# Mutating a nanobody against a DUF6634 family protein

The target is a DUF6634 family protein from Alphaproteobacteria, or possibly one domain of it: MARRYTTELVSLYNQALDAVEQRDKFDLGAAPVLTGYVSVKVPTGRIFMFGNATDHPLLGNTLISTSDLVWLDHDVKIARTVSRFYRIEAKADFPKGSLVAAGYLWGRVLGDEELQCMLRENADRFRKLMN

The starting nanobody, numbered sequentially along its chain: QVQLVESGGGLVQPGGSLRLSCAASGFTSIILNMGWYRQAPGKQRELVARFNVLGGTNYADSVKGRFTISGDNAKNTVYLQMNSLKPEDTAVYYCNARAGRPGYDDIQEDYWGQGTQVTVSS

Structure prediction before any mutation:
């Protein structure tokens, strides 16, 4: 199979992993809020979130989808995408594997346990690709 | 490449019904909004019906109660069921999708189909 990930994505993913490791150095209280969020795996195997953003630095207050999800911690209610940290609130109540009403969300909703497993696998994969 | 392909337009008499279809392909990110716009000659393109990924719907006042937007995930297709058609519904109907660019959370783009003609006349 041809390359699955661009050199840019590998670099951004690893920068996000570094940011997670050094998250105490960031003002996470200033991060935009993603309310009613859902984590979704699309057919390419990539993981994204969508939800209602508040105080997004470029998009404002609106429904968004994120860049690739890198890390999410339900206890501290913080997520990291390749682009930025988000504070997360009020996860949407969608059944595992459901397709959203849009009909074109050709991915599936991930439950919490599967999401963490896949994020861990991705972190290992992207660290190896950097080296 | 991203493609939106409309079908189902045609000539129908007043009071009739039509079902428009929009087949989507090539999207590699989440579609946030999807819907239908229409444009009559000499007029600006206007929203007809739209839904978002969270299940919210929005209809133009002129079509409420007559038109219904829906989707079929197995076929990657969105539909517009148009009932009780009036001559004023005559227009080219365009499918629209708004989606993020893969790998970015600060770029959202609109994609448009080529349009399908709906003509309502005696």
């Amino acid at each position: 199979m041809a390359r699955r990930y661009t050199t840019e994505l590998v670099s951004l993913y690893n920068q996000a992993l570094d940011a997670v490791e050094q998250r105490d150095k960031f003002d996470l209280g200033a991060a935009p809020v993603l309310t009613g969020y859902v984590s979704v795996k699309v057919p390419t195997g990539r993981i994204f979130m969508f939800g209602n953003a508040t105080d997004h630095p470029l998009l404002g207050n609106t429904l968004i989808s994120t860049s690739d999800l890198v890390w999410l911690d339900h206890d501290v209610k913080i997520a990291r995408t390749v682009s930025r940290f988000y504070r997360i609130e009020a996860k949407a109540d969608f059944p595992k594997g459901s397709l959203v009403a849009a009909g074109y969300l050709w991915g599936r909703v991930l439950g919490d346990e599967e999401l963490q497993c896949m994020l861990r696998e991705n972190a290992d994969r992207f660290r190896k690709l950097m080296n | 490449q991203v493609q939106l392909v409309e079908s189902g337009g045609g000539l129908v008499q007043p009071g009739g019904s039509l079902r428009l279809s929009c087949a989507a392909s090539g999207f590699t990110s989440i579609i946030l909004n999807m819907g239908w716009y229409r444009q009559a000659p000499g007029k600006q393109r206007e929203l007809v019906a739209r839904f978002n990924v969270l299940g919210g719907t929005n209809y133009a006042d002129s079509v409420k109660g007559r038109f219904t937007i829906s989707g079929d995930n197995a076929k990657n297709t969105v539909y517009l069921q148009m009932n009780s058609l009036k001559p004023e519904d005559t227009a080219v109907y365009y499918c629209n999708a708004r989606a993020g660019r893969p790998g970015y959370d600060d770029i959202q783009e609109d994609y448009w189909g080529q349009g399908t003609q709906v003509t309502v006349s005696s």

Nothing here was assayed; every structure and every effect on binding is a model's prediction.

## 1. p.Ser29Phe

The binder's Ser29, in CDR1, only grazes target Trp106. Is the p.Ser29Phe variant worth pursuing?

Yes, it is predicted to bind better and becomes the incumbent. Phe29 merely brushes target Ala102 and Tyr104. Elsewhere, binder Asp105 gains a hydrogen bond to target His56, while binder Phe27, Ile31 and Val53 lose some packing. The ring's own contacts do not explain the gain.

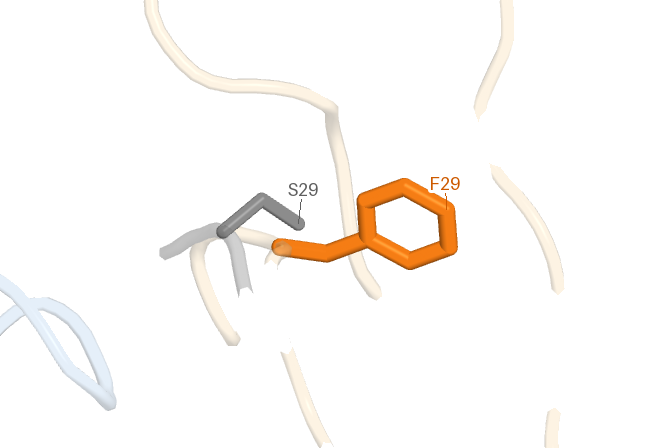
Close-up of p.Ser29Phe, old side chain gray and new orange, with the old binder laid onto the new pose and no target residue (otherwise blue) near enough to draw. In every panel, a dashed line is a polar contact in that particular model; the discussion ignores those that don't recur across predictions.

## 2. p.Leu32His

Binder Leu32, also in CDR1, rests against target Phe50, Leu63 and Ile64. Is p.Leu32His likely to strengthen binding?

No, it is predicted to weaken it greatly. The variant cannot be placed reliably on the target. These strand residues form a hydrophobic surface, which presumably suits leucine better than a polar ring.

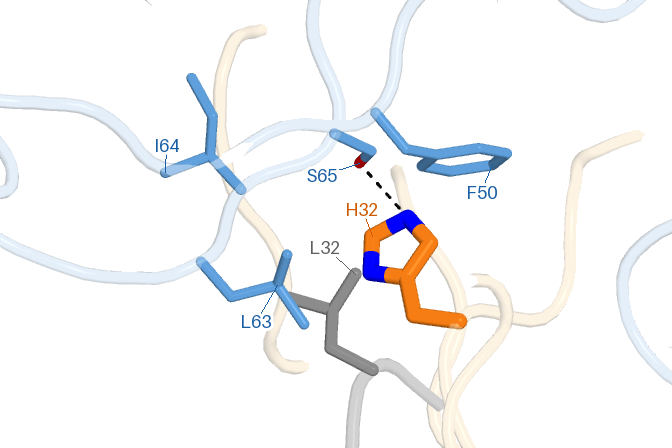
p.Leu32His with target Phe50, Leu63, Ile64 and Ser65.

## 3. p.Asn33Ser + p.Pro102Glu

In the binder, CDR1's Asn33 makes no lasting contact, and CDR3's Pro102 leans on target Leu105. Would these mutations compromise the binder's hold?

Unlikely; the predicted hold tightens, and both are carried forward. Ser33 stays clear of the target, while Glu102 forms a salt bridge with target Arg46 and lies against Phe48. The charge pairing is a plausible cause, though this round cannot separate the mutations.

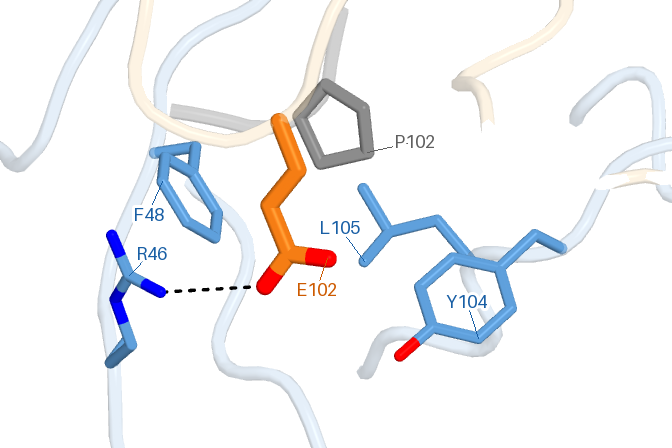
p.Pro102Glu with target Arg46, Phe48, Tyr104 and Leu105.

## 4. p.Leu54Val + p.Asp105Glu

Binder Leu54, in CDR2, contacts target Phe50 and Leu63. Binder Asp105, in CDR3, forms a salt bridge with target Arg84, touches Thr66, and hydrogen-bonds to Ser83, Tyr86 and, through backbone, His56. Is this conservative pair worth pursuing?

No, predicted binding is far worse. Val54 keeps leucine's partners and Glu105 keeps the salt bridge, but the hydrogen bonds to target His56 and Ser83 disappear and the pose shifts. The longer acid may fit this polar site poorly, although the smaller valine could share the blame.

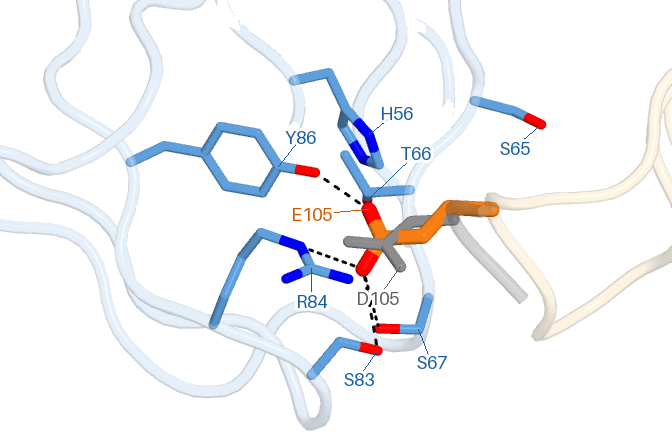
p.Asp105Glu with target His56, Thr66, Ser83, Arg84 and Tyr86.

## 5. p.Ile31Leu + p.Glu102Ile

Binder Ile31, in CDR1, sits against target Gly103, and binder Glu102 engages target Arg46 and Phe48. Is this pair likely to strengthen binding?

No, it is predicted to weaken it. Leu31 adds contact with target Ala102, but Ile102 only skims Arg46. Losing the salt bridge is the likelier cause, though neither mutation is tested alone.

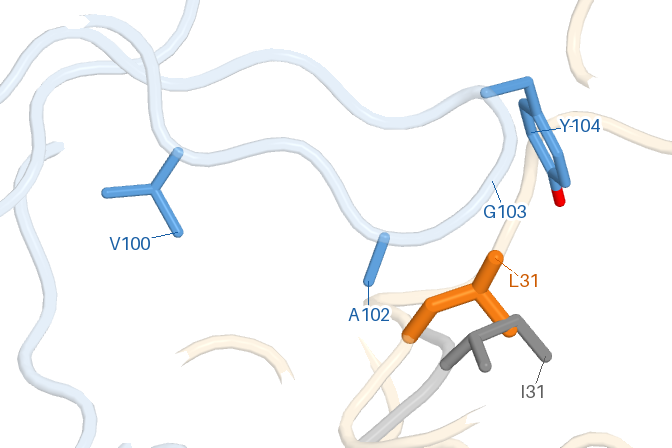
p.Ile31Leu with target Val100, Ala102, Gly103 and Tyr104.

## 6. p.Val53Met + p.Tyr104Leu

The binder's Val53, in CDR2, contacts target Phe50, while its Tyr104, in CDR3, lightly touches target Ser65, Thr66 and Ser67. Would these mutations compromise the hold?

Yes, severely, according to the prediction. No dependable binding arrangement emerges. Methionine may be too long for its place, or the tyrosine may help shape CDR3; either could be responsible.

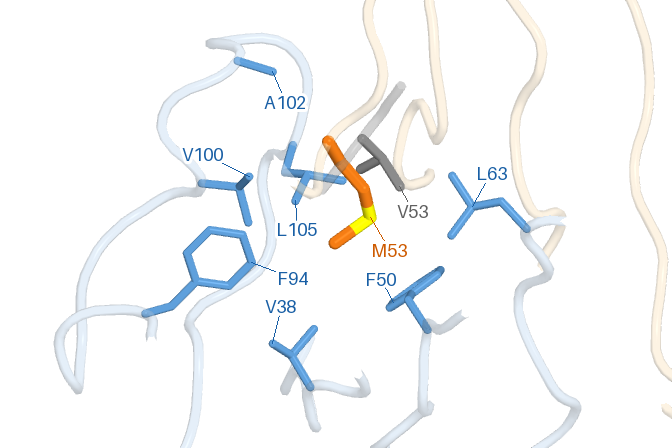
p.Val53Met with target Phe50, Leu63, Phe94, Val100 and Leu105.

## 7. p.Leu54Met + p.Tyr104His

Binder Leu54 lies against target Phe50 and Leu63, and binder Tyr104 skirts target Ser65 through Ser67. Is this variant worth pursuing?

No, it is expected to bind far worse. Met54 trades leucine's partners for target Val38 and Phe94, while His104 keeps the same faint contacts. Leaving the Phe50 and Leu63 patch may be costly, but tyrosine's removal is again a suspect.

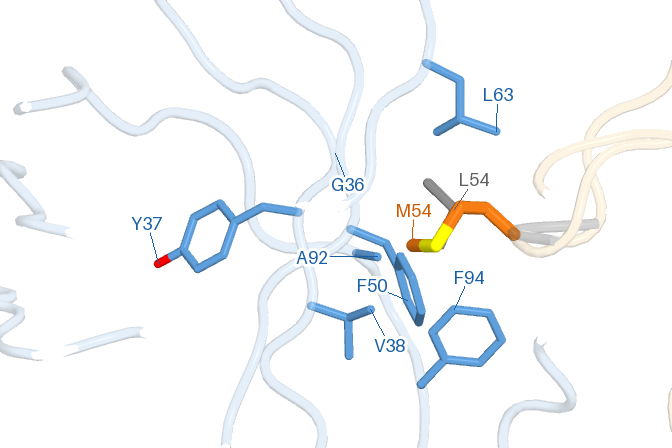
p.Leu54Met with target Val38, Phe50, Leu63 and Phe94.

## 8. p.Leu54Tyr

Here binder Leu54, against target Phe50 and Leu63, changes alone. Is p.Leu54Tyr likely to strengthen binding?

No, computed binding weakens. Tyr54 keeps both partners, reaches target Phe94 and hydrogen-bonds to the backbone of Gly36. But the pose shifts: binder Asp105 loses its links to target His56, Thr66 and Tyr86, even as binder Asp106 picks up hydrogen bonds. The bulky ring seems to gain locally at CDR3's expense.

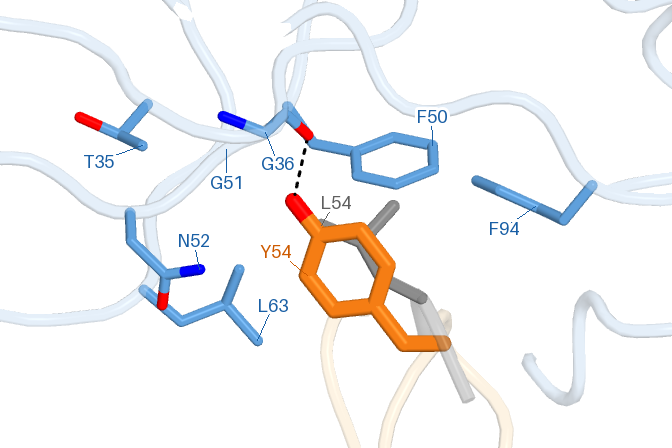
p.Leu54Tyr with target Gly36, Phe50, Leu63 and Phe94.

## 9. p.Asp105Thr

Binder Asp105 pairs with target Arg84 amid His56, Thr66, Ser83 and Tyr86. Would p.Asp105Thr compromise the hold?

Yes, the predicted hold is far weaker. The model finds no convincing placement. Threonine can hydrogen-bond but has no charge to offer the arginine, suggesting that polarity alone is insufficient here.

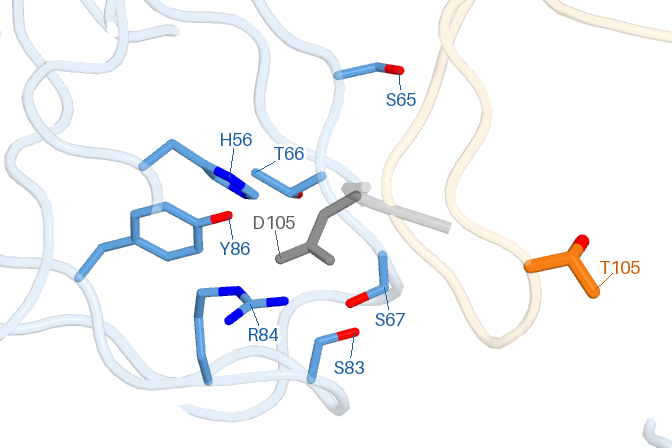
p.Asp105Thr laid onto the earlier design's pose, with target His56, Thr66, Ser83, Arg84 and Tyr86.

## 10. p.Gly100Ser

Binder Gly100, in CDR3, just reaches target Ser65. Is the p.Gly100Ser variant worth pursuing?

Yes, predicted binding improves, making it the incumbent. Ser100 hydrogen-bonds to target Ser65. Binder Asp105 exchanges its backbone bond to target His56 for a side-chain bond and closer contact, while releasing Ser83. The small hydroxyl may help directly, or serine may steady the loop.

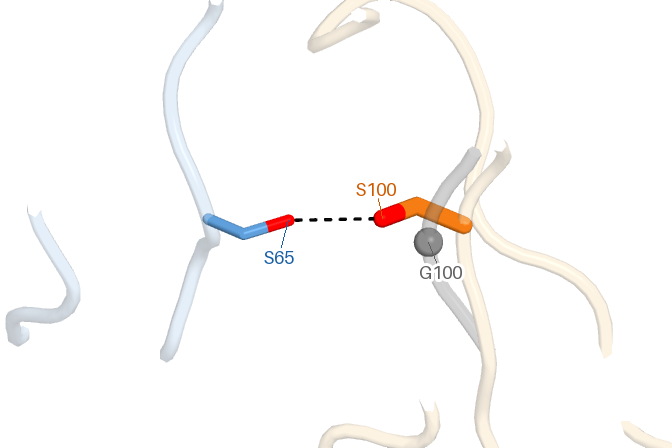
p.Gly100Ser with target Ser65.

## 11. p.Gly103Glu

Binder Gly103, in CDR3, passes lightly by target Arg46, Phe48, Thr66, Ser67 and Asp68. Is p.Gly103Glu likely to strengthen binding?

No, it is predicted to weaken it sharply. Glu103 does form a salt bridge with target Arg46, but binder Asp105 loses hold of target His56. The loop may need glycine's compactness or flexibility, and another acid near binder Glu102 and target Asp68 may be repelled.

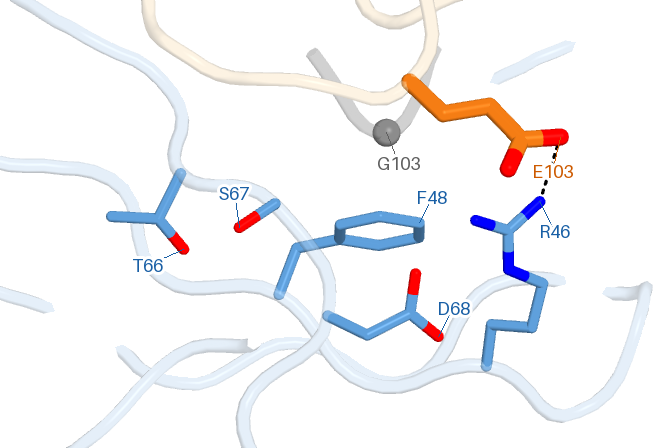
p.Gly103Glu with target Arg46, Phe48, Thr66, Ser67 and Asp68.

## 12. p.Arg98Tyr

Binder Arg98, at the start of CDR3, has no persistent partner on the target. Would p.Arg98Tyr compromise the hold?

Yes, the modelled hold loosens. Tyr98 grazes target Thr62 and Leu63. Binder Gln108 gains a hydrogen bond to the backbone of target Ser65, and binder Val53 leaves target Ala102. These small changes offer no clear explanation.

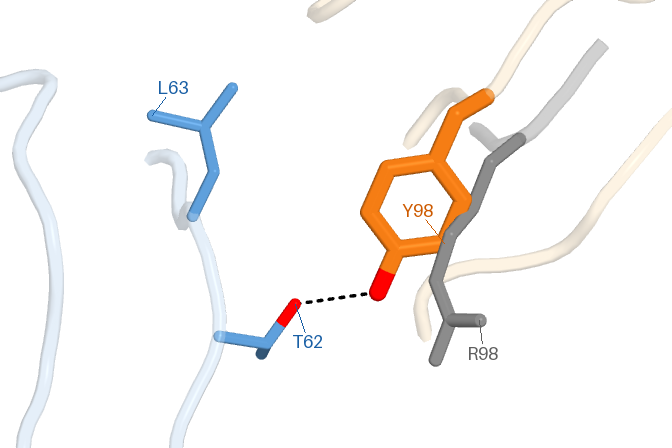
p.Arg98Tyr with target Thr62 and Leu63.

## 13. p.Asn52Asp + p.Glu109Tyr

The binder's Asn52, in CDR2, touches target Leu63, while its Glu109, in CDR3, makes no regular contact. Is this variant worth pursuing?

Yes, it is predicted to bind better, and both mutations join the incumbent. Asp52 still touches target Leu63, and Tyr109 remains unengaged. The hydrogen bond from binder Ser100 to target Ser65 actually disappears. The contacts neither explain the improvement nor show which mutation delivers it.

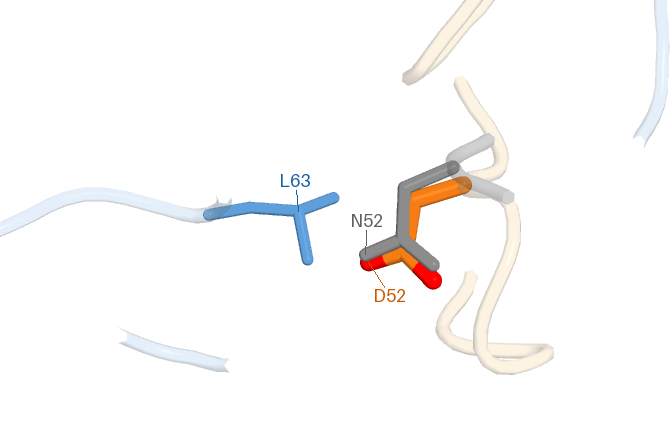
p.Asn52Asp with target Leu63.

## 14. p.Asp105Pro

Binder Asp105 now hydrogen-bonds to target His56 and Tyr86, touches Thr66 and bridges to Arg84. Is p.Asp105Pro likely to strengthen binding?

No, the prediction is far weaker binding. Pro105 rests against target Thr66 and Ser67, with neither the salt bridge nor the hydrogen bonds. Taken with threonine and, less cleanly, glutamate, this suggests the site needs both aspartate's charge and its short reach.

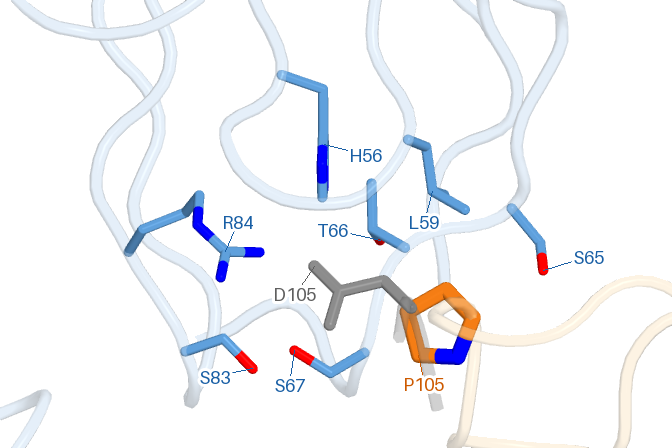
p.Asp105Pro with target His56, Thr66, Ser67, Ser83 and Arg84.

## 15. p.Val53Gln

Binder Val53 now nestles among target Phe50, Leu63, Val100 and Ala101. Would p.Val53Gln compromise the hold?

Yes, the hold is expected to weaken. Gln53 makes only glancing contact with target Leu63, Phe94, Val100, Ala101 and Trp106. A longer, polar side chain apparently cannot reproduce valine's close fit in this hydrophobic spot.

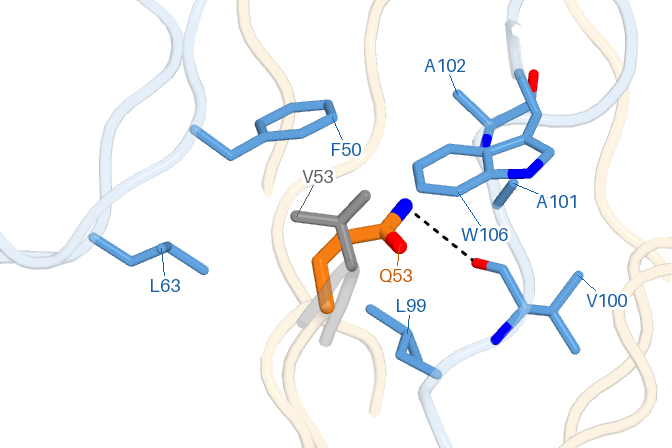
p.Val53Gln with target Phe50, Leu63, Val100, Ala101 and Trp106.

## 16. p.Ser100Gly + p.Glu102Pro

Binder Ser100 brushes target Ser65, while binder Glu102 bridges to target Arg46, hydrogen-bonds to Thr44 and lies against Phe48. Is restoring both starting residues worth pursuing?

No, predicted binding is worse. Gly100 loses touch with the target, and Pro102 turns to target Tyr104, abandoning glutamate's partners. This agrees with rounds 3 and 10, though the cost cannot be divided between the mutations.

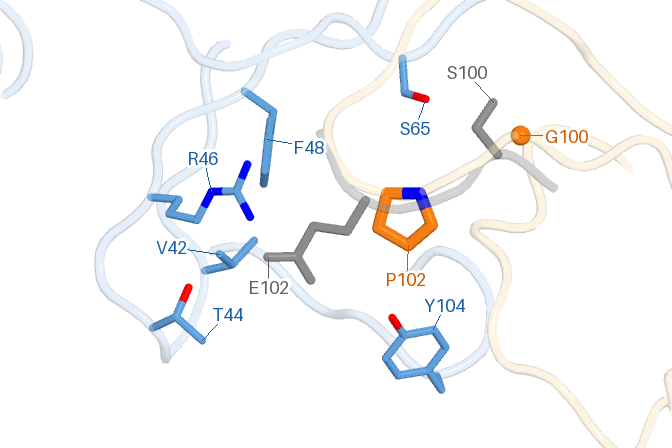
p.Ser100Gly + p.Glu102Pro with target Thr44, Arg46, Phe48, Ser65 and Tyr104.

## 17. p.Val53Trp

Binder Val53 sits between target Phe50, Leu63, Val100 and Ala101. Is p.Val53Trp likely to strengthen binding?

No, it is predicted to weaken it. Trp53 only skims target Phe94 and Ala101. Hydrophobicity alone seems insufficient: like glutamine, and perhaps methionine, tryptophan may simply be too large.

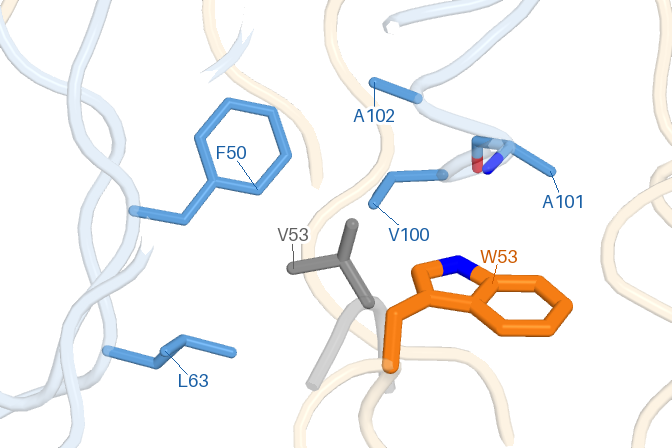
p.Val53Trp with target Phe50, Leu63, Val100 and Ala101.

## What the target wants from a binder

The best design comes from round 13 and carries p.Ser29Phe + p.Asn33Ser + p.Asn52Asp + p.Gly100Ser + p.Glu102Pro's reverse, p.Pro102Glu, together with p.Glu109Tyr. It is predicted to bind far better than the start, with a confidently modelled interface.

Its sequence is: QVQLVESGGGLVQPGGSLRLSCAASGFTFIILSMGWYRQAPGKQRELVARFDVLGGTNYADSVKGRFTISGDNAKNTVYLQMNSLKPEDTAVYYCNARASREGYDDIQYDYWGQGTQVTVSS

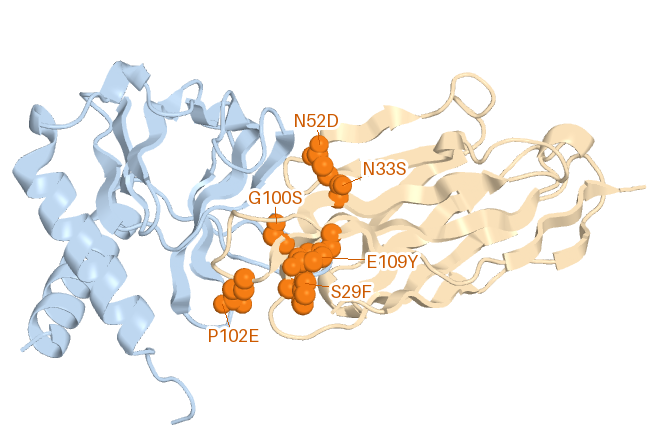
The whole final complex, target pale blue and binder pale orange, with side chains that differ from the start as orange spheres.

The predictions favor aliphatic side chains over the target's hydrophobic strands around Phe50 and Leu63: leucine at binder position 32, compact valine at 53 and leucine at 54. Binder Ile30 extends this cover to target Phe48, though it is never varied.

In CDR3 they favor precisely placed acids. Binder Asp105 has the strongest support, meeting target Arg84, His56 and Tyr86. Binder Glu102 suits target Arg46 and Thr44, although it is never changed alone. Nearby, the predictions prefer Ser100 and Gly103 in the binder, and binder Gln108 hydrogen-bonds to the backbone of target Leu63.

Binder Phe29, Arg98 and the Asp52 and Tyr109 pair are also favored, for reasons the contacts leave open. Binder Tyr104 is prudent to keep, since both variants lacking it fare badly, albeit with a second mutation.

The predictions argue against polar or bulky replacements on the hydrophobic patch, against replacing binder Asp105, and against new contacts that come at the cost of its existing ones.